# Editing a nanobody against Immunity protein 51

The target was Immunity protein 51 from Actinomycetes: MAHSQILDIASEHSLTFYCGDLPADPAVVAAQHEPNGYFWEGVATFVAPEIADRLDLDSEAGMFSASGSKTDCQALQAVLEPLIGSSEAISGVITRANEAGFEFDD

The starting nanobody, numbered sequentially along its chain, was: QVQLQESGGGLVQAGGSLRLSCAASGSIISIYTVGWYRQAPGKEREFVAAITRVDLEAYADSVKGRFTISRDNAKNTVYLQMNSLKPEDTAVYYCAVLLSRSEGPDYWGQGTQVTVSS

Every structure and binding outcome here comes from computation rather than experiment.

## 1. R101Y

R101Y, in the binder's CDR3, left predicted affinity essentially unchanged, so the starting design remained the baseline. Arginine had rested against the target's D53 and R54 and hydrogen-bonded to their backbone. Tyrosine kept only the bond from its own backbone to D53, suggesting that the arginine's other contacts were dispensable.

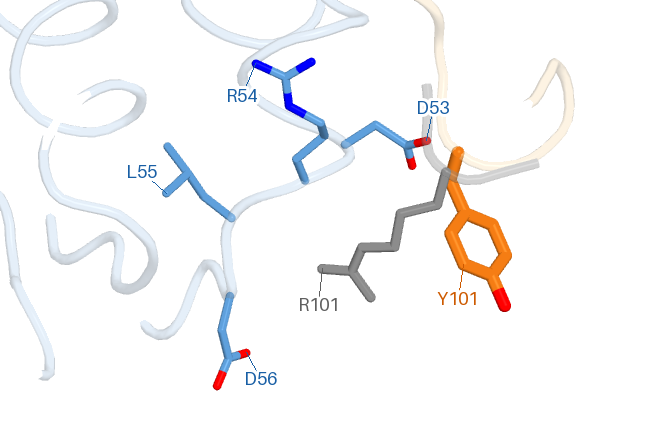
R101Y near target D53 and R54, with the old side chain gray, the new one orange and target residues blue. Throughout, dashed lines are the polar contacts of just the one model drawn; the text goes by what most predictions agree on, which may be fewer bonds.

## 2. V54A and L99F

Together, V54A in CDR2 and L99F in CDR3 were predicted to destabilize the complex severely. Valine had nestled against the target's F46 and V47, with its backbone bonded to R96. Alanine held none of this, and the binder's T52 lost target V47. F99 gained a backbone hydrogen bond to target R54. Lost hydrophobic contact is a plausible cause, though neither edit was tested alone.

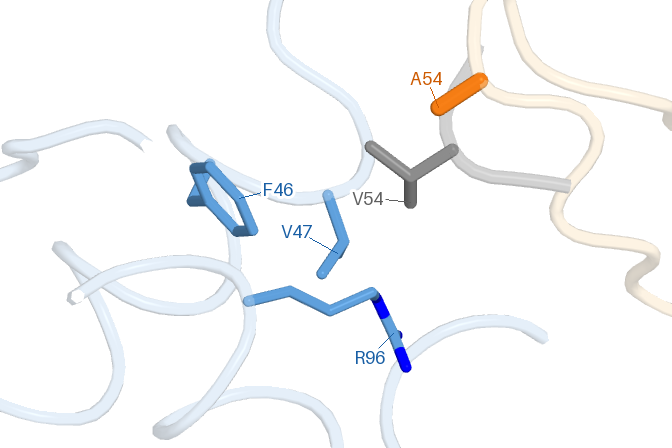
V54A with target F46, V47 and R96.

## 3. I31T and S100T

The pair I31T (CDR1) and S100T (CDR3) outperformed the baseline in silico and was carried forward. Serine had touched only the target's D53, while threonine, with its extra methyl group, also reached P49 and E50. Position 31 gave up a marginal contact with target E50, and the binder's R53 and L98 settled against that residue as Y32 left it. The broader fit at 100 may have helped, but the edits share the credit.

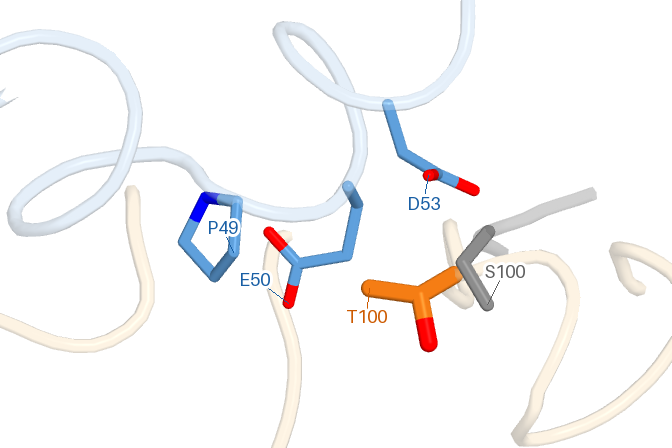
S100T with target P49, E50 and D53.

## 4. Y59Q and L99N

Predicted affinity hardly moved with Y59Q in CDR2 and L99N in CDR3, and neither was kept. Both residues at 59 merely grazed the target's A78. Leucine 99 had brushed target E50 and R54, whereas asparagine bonded to R54 through its backbone. Neither position appeared to need its original side chain.

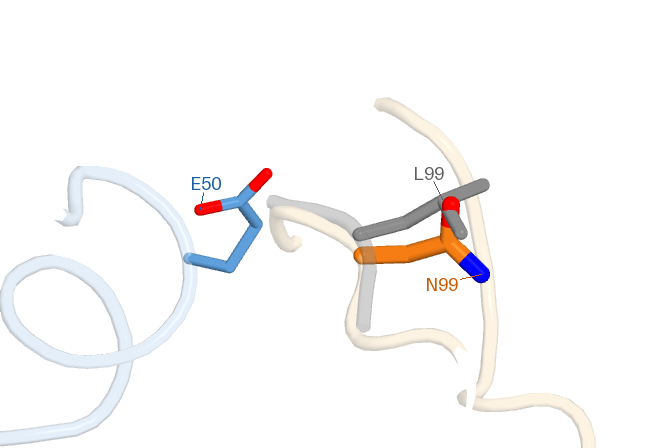
L99N beside target E50.

## 5. R53P

With R53P in CDR2, predicted affinity was higher, and this design became the baseline. Proline gave up arginine's salt bridge to the target's E50 but stayed against P49. Elsewhere, the binder's Y32 returned to target E50, and L99 and R101 gained hydrogen bonds to target R54, although T100 lost touch with P49. Proline restricts backbone motion, so it may have held the loop in a shape worth more than the charge pair.

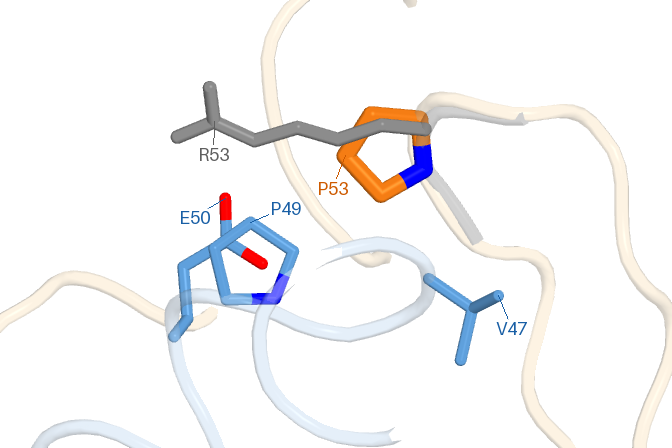
R53P with target V47, P49 and E50.

## 6. Y32L and V54P

Combining Y32L in CDR1 with V54P in CDR2 underperformed badly in silico. Tyrosine had leaned on the target's E50, and valine on F46, V47 and R96. The variant could not be placed reliably, so its contacts are unknown. Consecutive prolines may have distorted CDR2, but losing the ring at 32 could also have mattered.

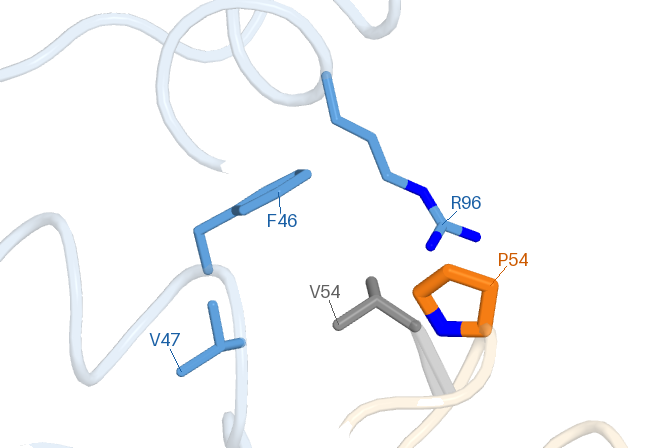
V54P laid onto the earlier design's pose, with target F46, V47 and R96.

## 7. L99P

The CDR3 edit L99P was predicted to destabilize the complex strongly. Leucine's backbone hydrogen bond to the target's R54 disappeared, leaving proline only skimming E50. The binder's L98 also lost target I51, and P53 lost P49. Proline lacks an amide hydrogen and limits backbone angles, so it probably disturbed the loop's shape.

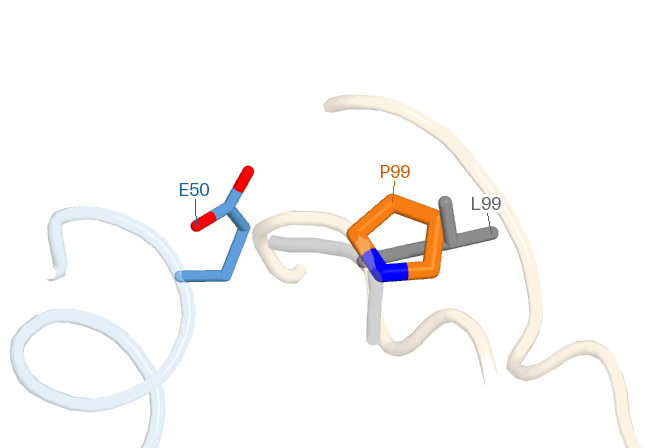
L99P beside target E50.

## 8. D106W

Predicted affinity fell sharply with D106W in CDR3. Aspartate had formed a salt bridge with the target's R54. Tryptophan instead lay against R54 and T71 and hydrogen-bonded to D72, while the binder's Y37 lost target T71, and T33 and F47 lost backbone bonds to target E50 and Q74. The large ring seems to have unsettled its neighbors as well as removing a charge pair.

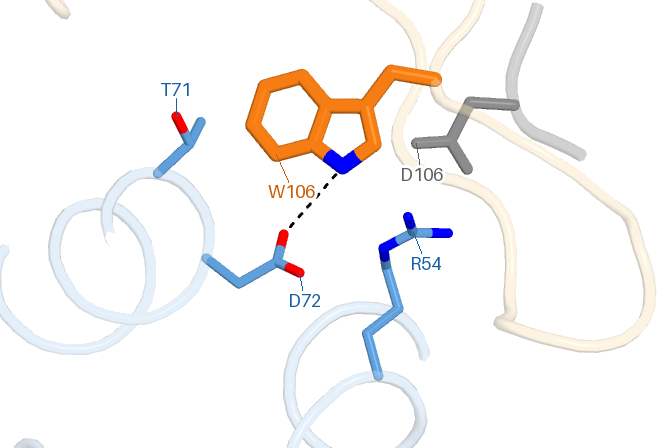
D106W with target R54, T71 and D72.

## 9. Y59F and D106Y

Y59F in CDR2 with D106Y in CDR3 underperformed the baseline in silico. Position 59 stayed at the fringe of the target's A78. Tyrosine 106 traded the salt bridge with target R54 for simple contact and a hydrogen bond to D72. New backbone bonds from the binder's T100 and G104 to R54, and a salt bridge from R101 to target D53, apparently did not compensate.

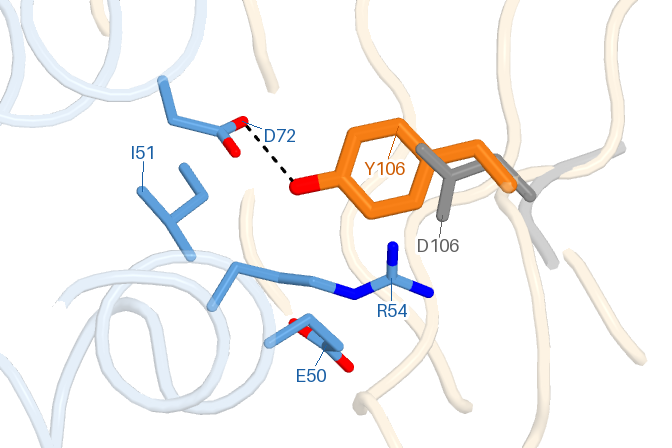
D106Y with target E50, I51, R54 and D72.

## 10. T31I and T100S

Restoring the starting residues with T31I and T100S gave far lower predicted affinity. Position 31 only grazed the target's E50 either way, but serine 100 lost E50 and kept just D53. Backbone bonds from the binder's T33 to target E50 and from L99 to target R54 also vanished. The threonines thus mattered as a pair with P53 present too.

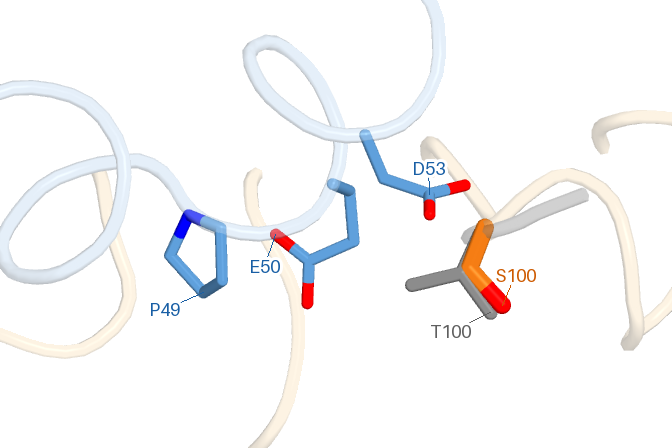
T100S with target P49, E50 and D53.

## 11. P53I and V54K

The adjacent CDR2 edits P53I and V54K were predicted to destabilize the complex greatly. Proline had met the target's P49, and valine its F46, V47 and R96, but no trustworthy arrangement emerged for the variant. Lysine would bring positive charge to a hydrophobic patch beside an arginine, and isoleucine would relax the backbone. Either could have been responsible.

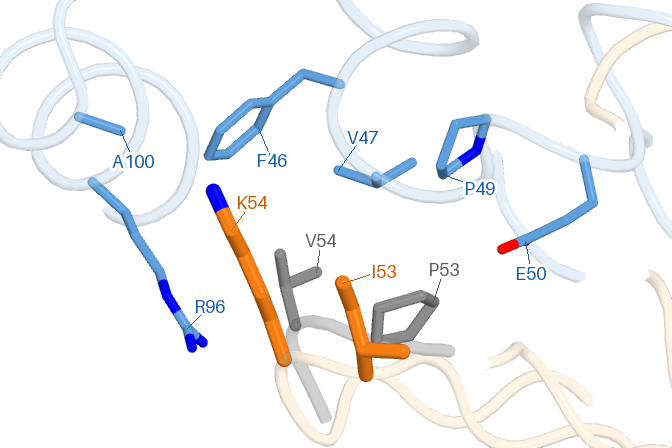
P53I and V54K laid onto the earlier design's pose, with target F46, V47, P49, E50 and R96.

## 12. L99W and T100I

In silico, the CDR3 pair L99W and T100I underperformed by a wide margin. Leucine's backbone had bonded to the target's R54, and threonine had fitted against E50 and D53. The variant's placement was too uncertain to read contacts from. Extra hydrophobic bulk may have suited this charged helix poorly.

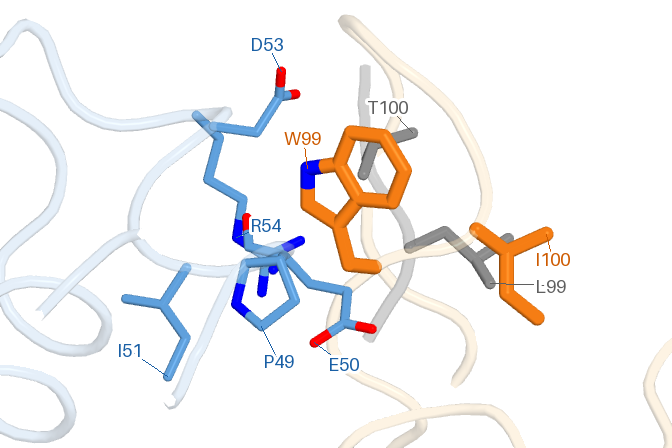
L99W and T100I laid onto the earlier design's pose, with target E50, D53 and R54.

## 13. Y32H and S102A

Y32H in CDR1 and S102A in CDR3 were together predicted to stabilize the complex, and both entered the baseline. Histidine rested against the target's E50 just as tyrosine had, and position 102 had no lasting target contact before or after. A smaller polar ring might suit the acidic neighbor, but the contacts do not explain the gain.

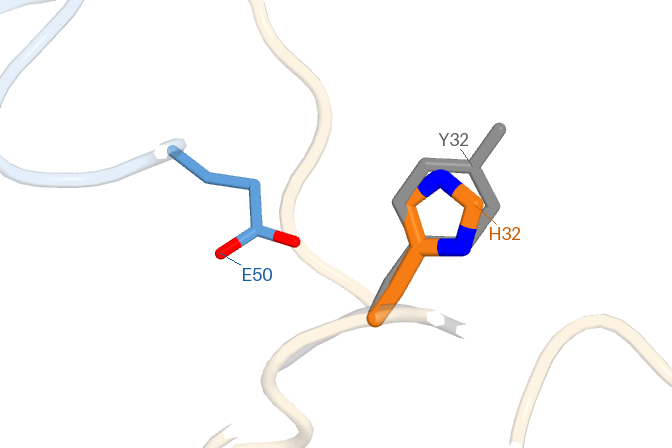
Y32H beside target E50.

## 14. L98F

Predicted affinity was lower with L98F in CDR3. Leucine had sat against the target's E50, I51 and R54. Phenylalanine kept I51 but otherwise faced T71 and A75. The binder's Y37 and W108 gained contacts with target T71, yet T33 lost its backbone bond to target E50, and D106 came close to the like-charged target D72. The ring probably shifted the fit away from the E50 helix.

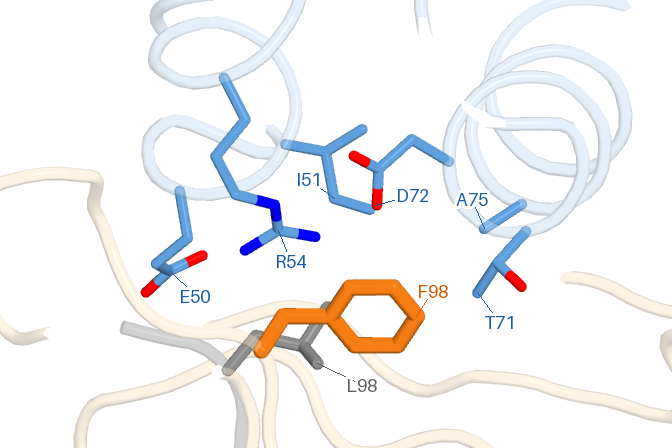
L98F with target E50, I51, R54, T71 and A75.

## 15. L99D

L99D, also in CDR3, underperformed the baseline in silico. The backbone bond to the target's R54 was lost, aspartate only skirted E50 and R54, and the binder's H32 left E50. Since asparagine had been tolerated alongside Y59Q, the likelier problem was negative charge near target E50, rather than polarity itself.

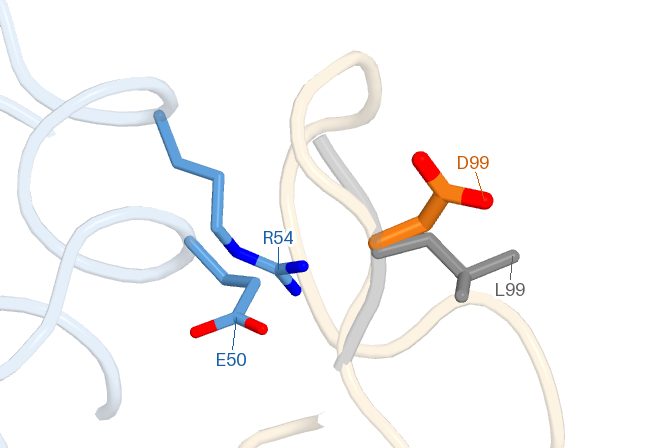
L99D with target E50 and R54.

## 16. T33P

T33P in CDR1 was predicted to destabilize the complex heavily. Threonine had hydrogen-bonded to the target's E50 through both backbone and side chain. Proline, with neither an amide hydrogen nor a hydroxyl, could only touch it. The binder's T52, P53 and V54 also lost contacts with target V47, P49 and F46, suggesting that this anchor helped seat CDR2.

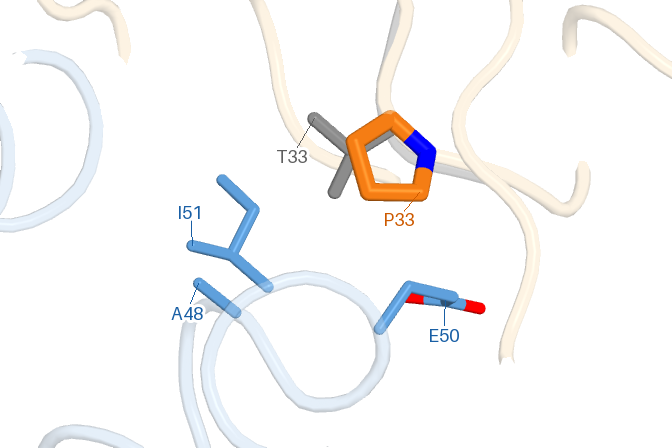
T33P with target A48, E50 and I51.

## 17. T100R and D106R

Introducing T100R and D106R into CDR3 lowered predicted affinity. Arginine 100 retained contact with the target's E50 and D53 and added a backbone bond to R54. Arginine 106 found a salt bridge with target D72 but placed positive charge beside R54, aspartate's former partner. That repulsion may have outweighed the gains, although the edits were not separated.

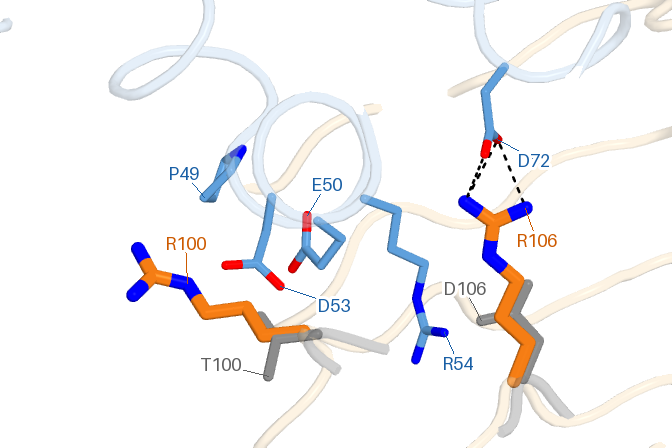
T100R and D106R with target E50, D53, R54 and D72.

## 18. V54Y and D106E

A design carrying V54Y in CDR2 and D106E in CDR3 underperformed in silico. Glutamate preserved the salt bridge to the target's R54. Tyrosine kept target F46 and the backbone bond to R96 but lost V47, while the binder's T52, P53 and L99 also shed contacts. The ring may have been too large for valine's spot, though glutamate's extra length could have contributed.

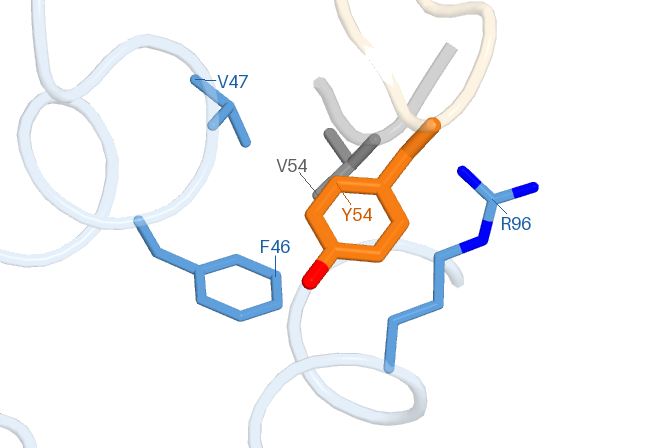
V54Y with target F46, V47 and R96.

## 19. L56I and Y59F

The CDR2 edits L56I and Y59F made no clear difference to predicted affinity and were not kept. Isoleucine held on to the target's V47 but lost L83, position 59 still only brushed A78, and the binder's R101 gained a salt bridge to target D53. Some change in hydrophobic shape seemed acceptable at 56.

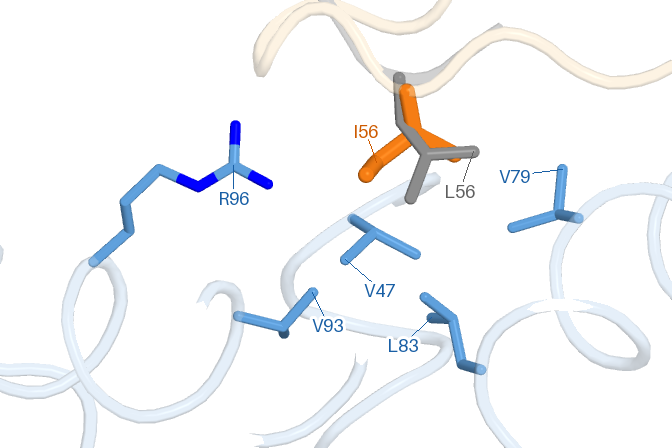
L56I with target V47, V79 and L83.

## What this target wants from a binder

The best design overall was design 13, carrying I31T, Y32H, R53P, S100T and S102A, with far higher predicted affinity than the start and a confidently modelled interface: QVQLQESGGGLVQAGGSLRLSCAASGSIISTHTVGWYRQAPGKEREFVAAITPVDLEAYADSVKGRFTISRDNAKNTVYLQMNSLKPEDTAVYYCAVLLTRAEGPDYWGQGTQVTVSS

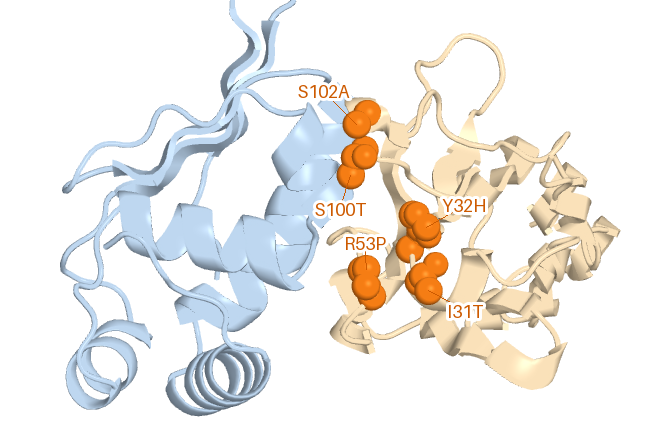
The final complex, with the target pale blue, the binder pale orange and side chains that differ from the start as orange spheres.

Along the target helix bearing E50, D53 and R54, the predictions favor compact, well-placed side chains. On the binder, that means threonine at 33 to hydrogen-bond with target E50, leucine at 98 against I51, and aspartate at 106 to pair with R54. Threonines at 31 and 100 were favored together, as were histidine at 32 and alanine at 102. Positions 99 and 101 hydrogen-bonded through their backbones and accepted some substitutions.

At the target's hydrophobic patch of F46, V47 and P49, the predictions favor binder proline at 53, valine at 54 and leucine or isoleucine at 56, with T52 bonding to V47's backbone. Every design replacing V54 fared worse, though each carried another edit. The binder's framework completed the modelled interface, with Y37 on target T71, F47 along Q74, A75 and A78, and E44 paired with K70, but those positions were never varied.

The predictions argue against proline at binder positions 33 and 99, aspartate at 99, and large rings at 98 and 106. New contacts around the target's T71 and D72 never made up for a disturbed fit along the E50 helix.